Interviewer: What surface of the target does the binder cover?

Designer: A strand, the loop after it and the adjoining helix of a DUF4160 domain-containing protein from Burkholderiales. The binder, an 86-residue miniprotein, meets it with its first and third helices. All structures here are modeled, so every effect on binding is a prediction, not a measurement.

Interviewer: The target sequence is: MKPKIAWVILNMPAVLPPFRAWRIVIYPNDHRPPHVHVLGVEEHARFELLCDLARVKLYSQKGFTLQQLRQLAAYLTRHIGQLCQQWENIHG

The starting binder is: GDEEEANEIVKDYIEYLIRRIEKLIKKLEYISDEPKMKKKAEEILKELKKYKESGGGYDEEFLDYLNKEISNMEDQLEKILEELKQ

Computed backbone of the complex, before any changes:
Amino acid sequence: MKPKIAWVILNMPAVLPPFRAWRIVIYPNDHRPPHVHVLGVEEHARFELLCDLARVKLYSQKGFTLQQLRQLAAYLTRHIGQLCQQWENIHG
Amino acid sequence: GDEEEANEIVKDYIEYLIRRIEKLIKKLEYISDEPKMKKKAEEILKELKKYKESGGGYDEEFLDYLNKEISNMEDQLEKILEELKQ
């Protein structure tokens, strides 16, 4: 009866350092297309990883302002190679 | 640079808002007695499509305003649909 929560914690998706207080995660059980989640207390965004183009695309969000989403996209894009490699390591 | 990255995220944001408002309008087809919400949703969709087609010149404060208005209508519609299930 090992809880799924314990497995997820031990196999936490690769993350960048938090951007401000927002965590960057890749879930092990997500499906393509490649993407990351940005998580705050009341905020959530999903960015697609356009690895061939070395860019990110905002897919959905709740709780962020447009300025915050711009800052997030810039941060994610600076690390796009690492994020794409981590996606493949997890889901490839 | 900055202008290119800003335009790409704003376009993504507009596309997301369009997906939400189109979903809302589709749900409003079940609710014939909400003409104000339907009219408002159709006006928002019209404005978002103009932004999408323009390729630039976005008023970001207005887009954040539209995001809040869409959220308010989504919340209202959810309550209405829950009451109809009862």

The first trial is Asp12Thr. What does the binder's Asp12 touch?

Designer: It lies against the target's Lys57 and Leu58, forming a salt bridge with the lysine and a hydrogen bond to the leucine's backbone. With threonine, computed binding goes down sharply, and the model cannot place the binder reliably. A short, branched side chain probably fails to reach the strand's backbone. The starting design remains the current lead.

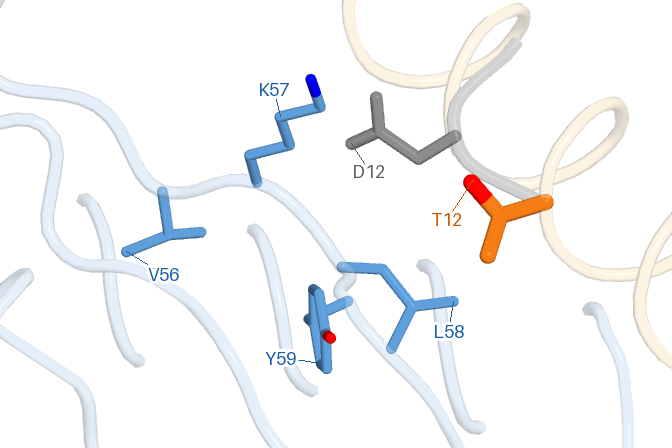
Asp12Thr beside the target's Lys57 and Leu58, with the old side chain gray, the new one orange and target residues blue. In every panel, a dashed line is a polar contact in that particular model; only those that persist from model to model count as bonds in the text.

Interviewer: What about Tyr16Gln?

Designer: The binder's Tyr16 rests on the target's Ser60 and Gln61 and hydrogen-bonds to the Gln61 backbone. The variant scores far above the start and becomes the current lead. Gln16 still touches the target's Gln61, which gains hydrogen bonds from the binder's Arg20, to its backbone, and Asn67. The binder's Asp64 also meets the target's Thr65. Removing the bulky ring may let both helices settle closer.

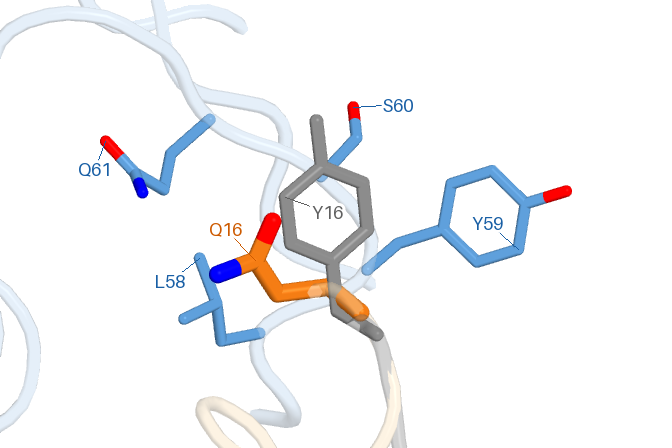
Tyr16Gln near the target's Ser60 and Gln61.

Interviewer: And Arg19Met, further along the first helix?

Designer: The binder's Arg19 leans on the target's Tyr59 and hydrogen-bonds to its backbone. Methionine makes a poorer predicted binder. It finds no lasting contact, and although the binder's Gln16 takes over at Tyr59, its Tyr13 loses the target's Leu58. Arginine's hydrogen-bonding tip seems to matter, so it stays.

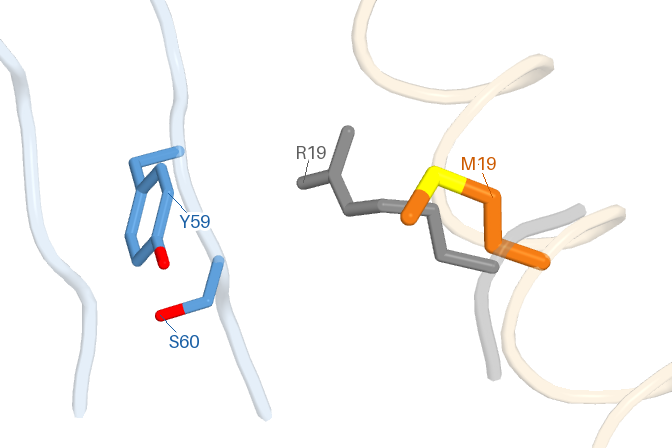
Arg19Met near the target's Tyr59 and Ser60.

Interviewer: What happens with Asp64His + Glu74Gln, in the third helix?

Designer: The binder's Asp64 touches the target's Thr65 and hydrogen-bonds to the Leu66 backbone, while its Glu74 forms a salt bridge with the target's Lys62. The pair scores below the current lead. His64 keeps the hydrogen bond, but Gln74 disengages, and the binder's Arg20 loses its bond to the target's Gln61. Either lost negative charge could be responsible.

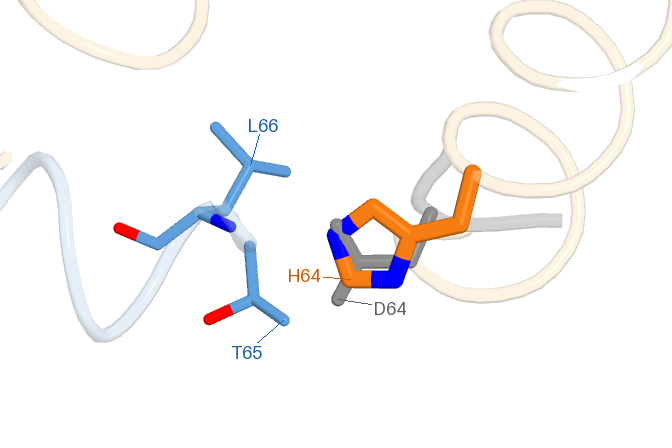
Asp64His beside the target's Thr65 and Leu66.

Interviewer: How does Val10Trp + Gln16Arg fare?

Designer: The binder's Val10 sits against the target's Leu66, and its Gln16 against the target's Gln61. This variant is far inferior by the score, with no dependable bound arrangement. Both side chains grow, so crowding is plausible, but I cannot assign it to either.

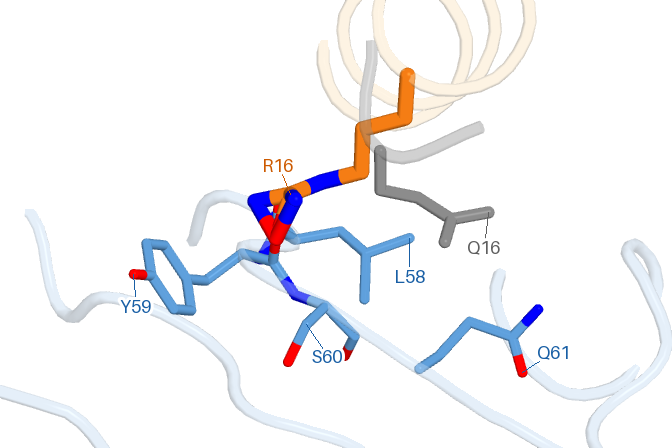
Gln16Arg near the target's strand from Leu58 to Gln61.

Interviewer: Glu15Lys reverses a charge. What does that do?

Designer: The binder's Glu15 forms a salt bridge with the target's Lys57. Computed binding is essentially unchanged, and the current lead stays. Lys15 now puts a positive charge near Lys57, and the binder's Arg19 no longer leans on the target's Tyr59. The bridge apparently contributes little, perhaps because flexible charged side chains can turn toward water.

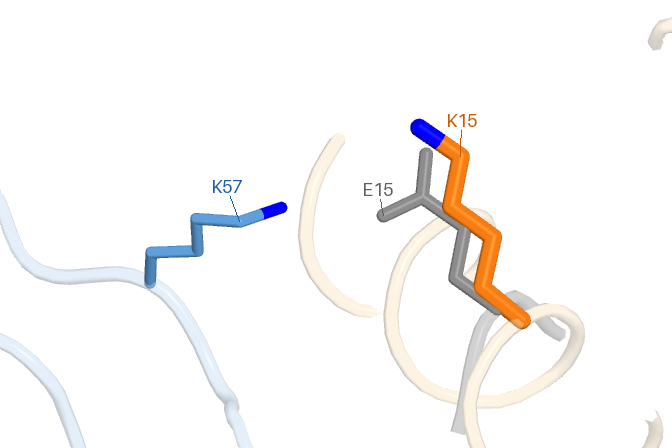
Glu15Lys near the target's Lys57.

Interviewer: What about Ile9Val + Asp64Ile?

Designer: The binder's Ile9 nestles against Leu69, Arg70 and Ala73 on the target helix, and its Asp64 holds the target's Thr65 and Leu66 backbone. The pair is expected to reduce affinity greatly. Val9 no longer reaches Ala73, and Ile64, whose side chain cannot hydrogen-bond, leaves the interface. The binder's Tyr13 and Arg20 lose contacts too. Looser packing and the missing bond may both contribute.

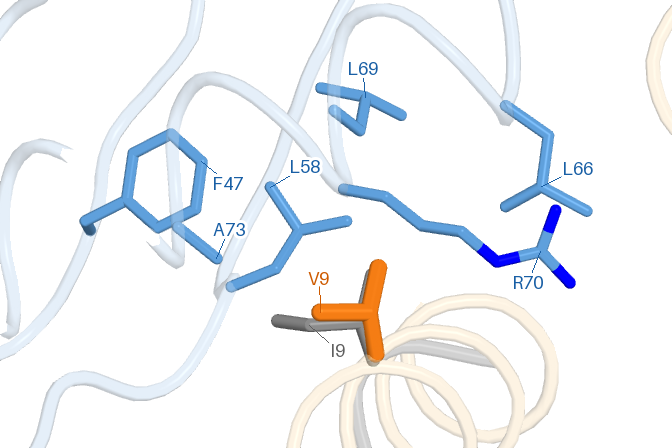
Ile9Val among the target's Phe47, Leu58, Leu69, Arg70 and Ala73.

Interviewer: And Asp75Gly?

Designer: The binder's Asp75, like its Glu74, forms a salt bridge with the target's Lys62. Computed binding goes down with glycine, which makes no stable target contact. The lost charge pair is a likely cause, though glycine also tends to destabilize helices.

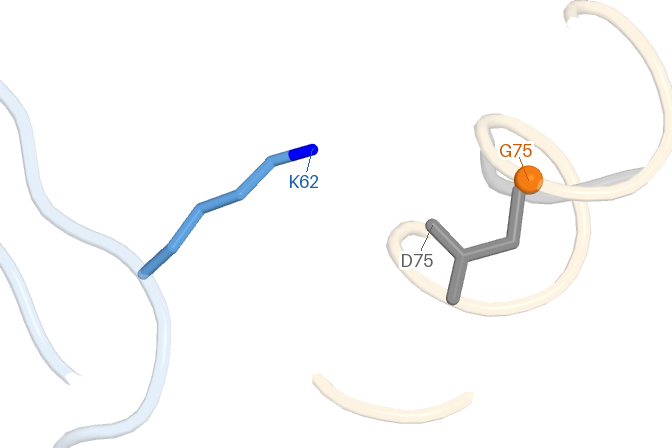
Asp75Gly near the target's Lys62.

Interviewer: What comes of Glu5Lys + Gln16Leu?

Designer: The binder's Glu5 has no persistent target contact, and its Gln16 touches the target's Gln61. The variant is inferior by the score. Lys5 stays uninvolved, while Leu16 shifts to the target's Ser60. The binder's Glu8 gains a salt bridge with the target's Arg55, but its Arg20 and Asn67 lose their hydrogen bonds to Gln61. That loss may explain the result, though leucine is not tested alone.

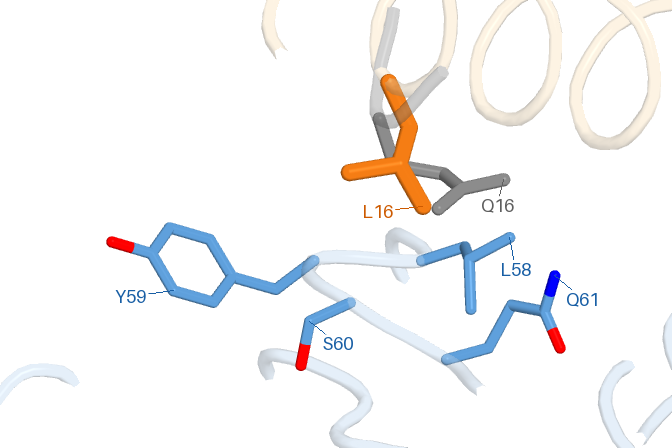
Gln16Leu near the target's Ser60 and Gln61.

Interviewer: How about Ile9Tyr + Glu60Gln?

Designer: The binder's Ile9 fits against the target's Leu69, Arg70 and Ala73. Its Glu60 touches the target's Leu66 and forms a salt bridge with Arg70. This is a much poorer predicted binder, and its placement is uncertain. Tyrosine may be too large for that spot, and glutamine lacks the charge for the bridge, but the effects cannot be separated.

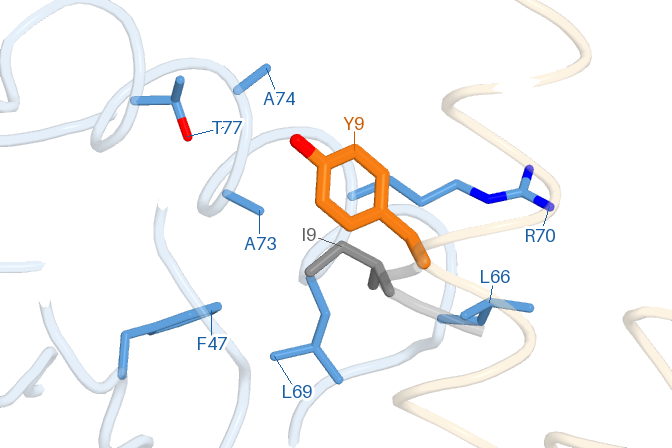
Ile9Tyr beside the target's Leu69, Arg70 and Ala73.

Interviewer: What does Asp64Asn do alone?

Designer: The binder's Asp64 contacts the target's Thr65 and bonds to the Leu66 backbone. Asparagine scores below the current lead. It keeps the hydrogen bond but loses Thr65. Leu66 lies at the start of a target helix, where exposed backbone NH groups favor a negative partner, so a neutral amide is probably a weaker match.

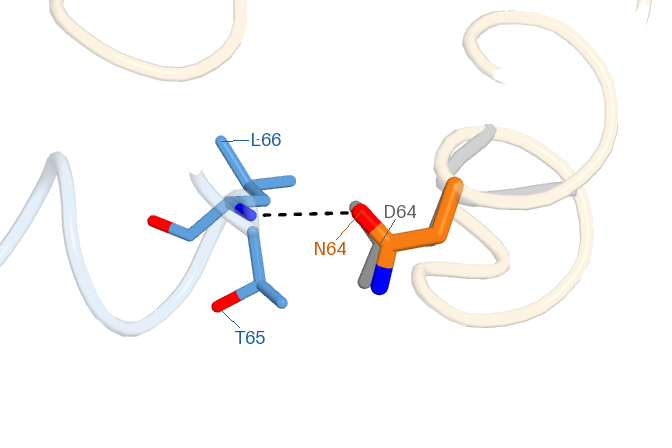
Asp64Asn beside the target's Thr65 and Leu66.

Interviewer: And Ala6Ser + Asp12Glu?

Designer: The binder's Ala6 only grazes the target's Arg70, and its Asp12 pairs with the target's Lys57 and bonds to the Leu58 backbone. Computed binding goes up, making this the current lead. Ser6 hydrogen-bonds to Arg70. The longer Glu12 keeps the backbone bond and still touches Lys57, but its salt bridge moves to the target's Arg55. The binder's Ile9 trades the target's Ala73 for Leu58, and its Glu15 loses the Lys57 bridge. Either new polar contact could account for the gain.

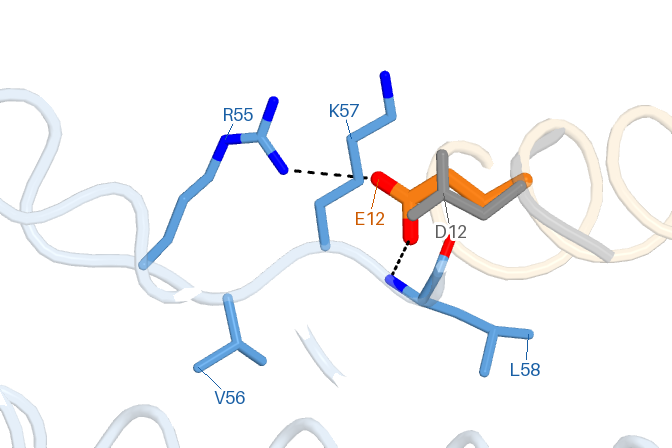
Asp12Glu near the target's Arg55, Lys57 and Leu58.

Interviewer: What about Glu12Gln + Tyr13Leu?

Designer: The binder's Glu12 has those contacts with the target's Arg55, Lys57 and Leu58, and its Tyr13 covers the target's Leu58, Leu66 and Leu69. The variant scores about level with the current lead, which stays. Gln12 loses the salt bridge but keeps the backbone bond. Leu13 covers the same leucines and adds the target's Gln61. This suggests that hydrogen bonding at 12 and hydrophobic bulk at 13 matter more than charge or aromaticity, although the substitutions could offset each other.

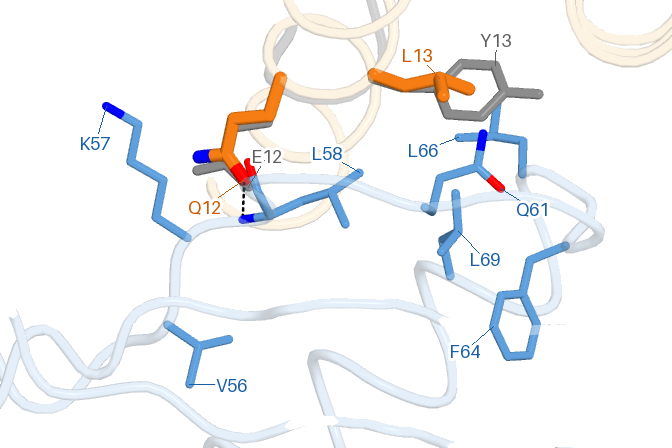
Glu12Gln + Tyr13Leu near the target's Lys57, Leu58, Leu66 and Leu69.

Interviewer: How does Glu8Arg + Gln16Val fare?

Designer: The binder's Glu8 has no regular target contact, and its Gln16 now only brushes the target's Leu58, Tyr59 and Gln61. The pair is expected to enhance affinity and becomes the current lead. Val16 sits against the target's Leu58 and Ser60, and the binder's Arg20 gains contact with the target's Lys62. Arg8 lies along the target's Arg55 despite their like charges, as arginines sometimes do. Compact packing at 16 is a plausible reason, but neither substitution is isolated.

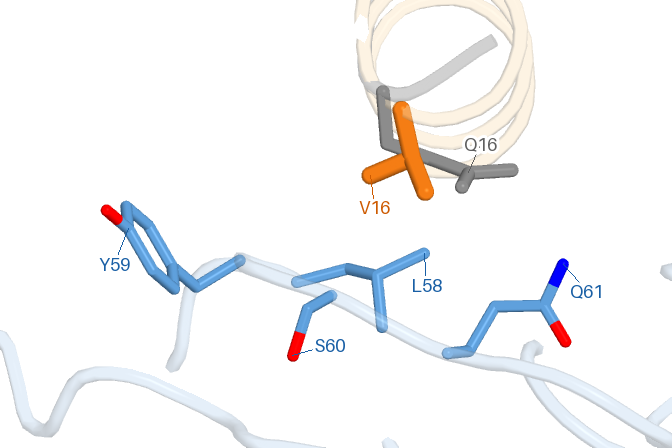
Gln16Val near the target's Leu58 and Ser60.

Interviewer: And Val10Pro?

Designer: The binder's Val10 touches the target's Leu66. Proline gives a poorer predicted binder. It still meets Leu66, and the binder's Ile9 regains the target's Ala73, but its Ser6 loses the hydrogen bond to the target's Arg70. Proline lacks a backbone NH and probably distorts the preceding helical turn.

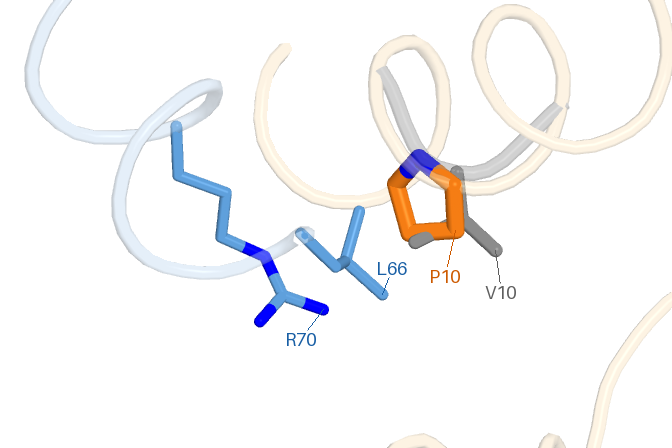
Val10Pro near the target's Leu66 and Arg70.

Interviewer: What happens with Arg8His + Glu60Lys?

Designer: The binder's Arg8 rests along the target's Arg55, and its Glu60 touches the target's Leu66 and pairs with Arg70. Computed binding goes down. His8 still touches Arg55 and Lys60 still touches Leu66, but the Arg70 salt bridge is gone. The binder's Glu12 bridges to Arg55 again and its Tyr58 hydrogen-bonds to Arg70, apparently without compensating. I suspect the charge reversal, though histidine may contribute.

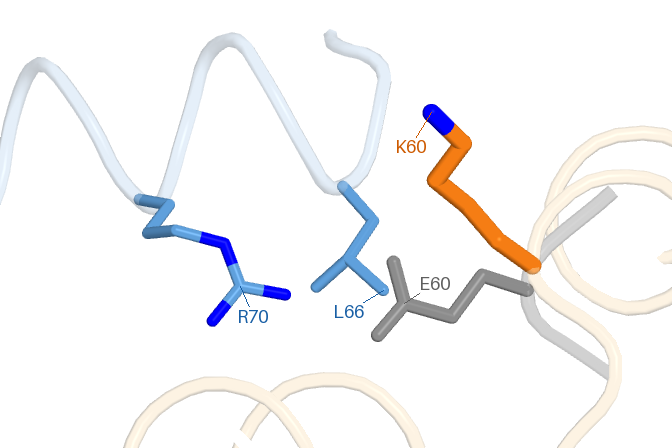
Glu60Lys near the target's Leu66 and Arg70.

Interviewer: What about Tyr13Lys + Asp75Glu?

Designer: The binder's Tyr13 covers the target's Leu66 and Leu69, and its Asp75 pairs with the target's Lys62. The variant scores far below the current lead, and the model settles on no trustworthy complex. Glutamate preserves the charge at 75, so the likelier cause is putting a charged lysine against the leucines, though that is an inference.

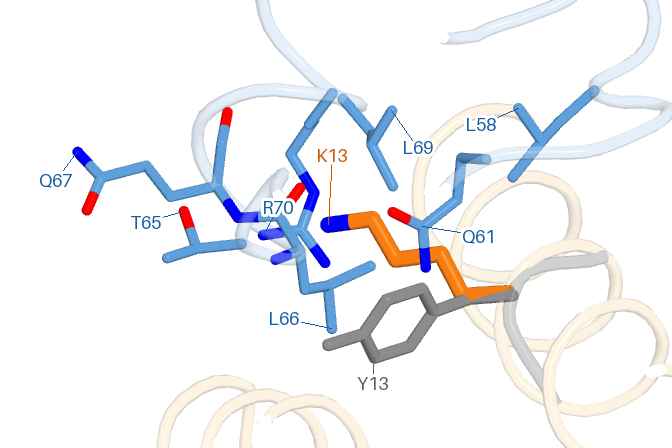
Tyr13Lys near the target's Leu66 and Leu69, with the variant laid onto the earlier design's pose.

Interviewer: And Glu12Ala + Glu74Ala?

Designer: The binder's Glu12 touches the target's Lys57 and bonds to the Leu58 backbone, while its Glu74 pairs with the target's Lys62. Together these are expected to reduce affinity substantially. Ala12 only skims Leu58, and Ala74 loses contact. The binder's Arg20 gives up its bond to the target's Gln61 and sits near the like charge of Lys62. Polar anchors are lost at both ends of the strand, and both may matter.

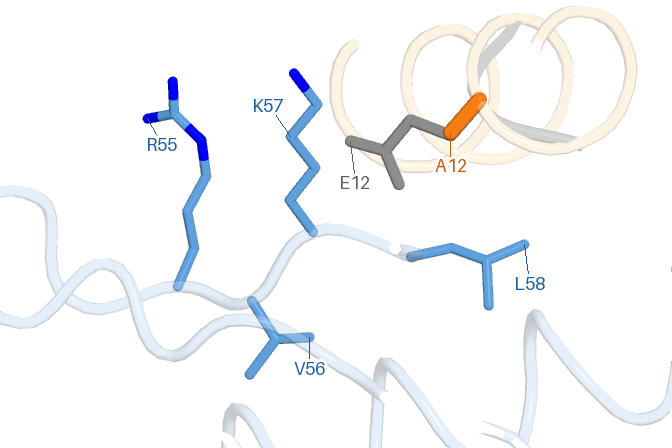
Glu12Ala near the target's Lys57 and Leu58.

Interviewer: How does Arg8Lys + Asp64Arg do?

Designer: The binder's Arg8 lies against the target's Arg55, and its Asp64 holds the target's Thr65 and Leu66 backbone. The pair is far inferior by the score. Lys8 keeps the like charge near Arg55 without the close contact. Arg64 disengages, and the binder's Asn67 loses a hydrogen bond to the target's Phe64 backbone. A positive residue probably suits the start of the target helix poorly, although both substitutions may cost something.

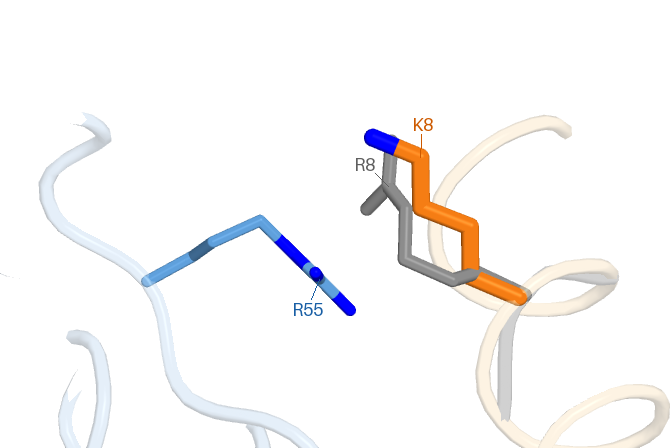
Arg8Lys near the target's Arg55.

Interviewer: Which design is best overall?

Designer: The one carrying Ala6Ser + Glu8Arg + Asp12Glu + Tyr16Val. It is a far better predicted binder than the start, and its interface is modeled with confidence.

Its sequence is: GDEEESNRIVKEYIEVLIRRIEKLIKKLEYISDEPKMKKKAEEILKELKKYKESGGGYDEEFLDYLNKEISNMEDQLEKILEELKQ

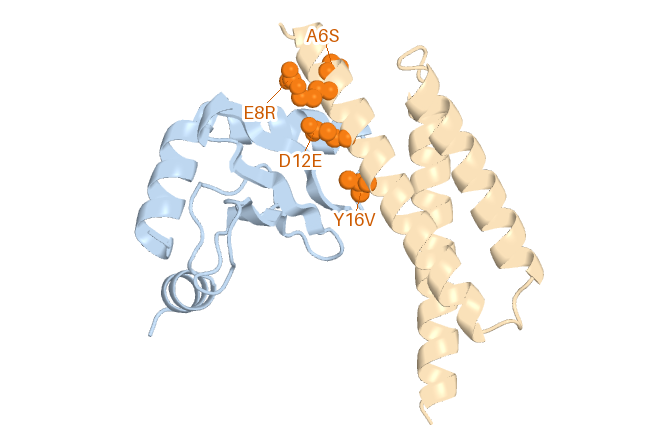
The final complex, with the target pale blue, the binder pale orange and side chains that differ from the start as orange spheres.

Interviewer: So what does this target want from a binder?

Designer: The predictions favor a hydrophobic center, with the binder's Ile9, Val10 and a large residue at 13, tyrosine or perhaps leucine, covering the target's Leu58, Leu66 and Leu69. At binder position 16 they favor something smaller than tyrosine, such as glutamine or valine, though size is not everything, since the leucine variant scores lower.

Along the target's strand, they favor backbone hydrogen bonds: an acid or amide at binder position 12 for Leu58, Arg19 for Tyr59 and Arg20 for Gln61. On the binder's third helix, they favor acids, with Glu60 facing the target's Arg70, Asp64 at the Leu66 backbone, and Glu74 and Asp75 facing Lys62. The binder's Ser6 and Arg8 belong to improved pairs, but their individual value is unknown, and the charge at 15 seems to matter little.

They argue against threonine or alanine at binder position 12, proline at 10 and removing those third-helix acids. Less certainly, because the substitutions come in pairs, they also disfavor large rings at 9 or 10, lysine at 13 and arginine at 16.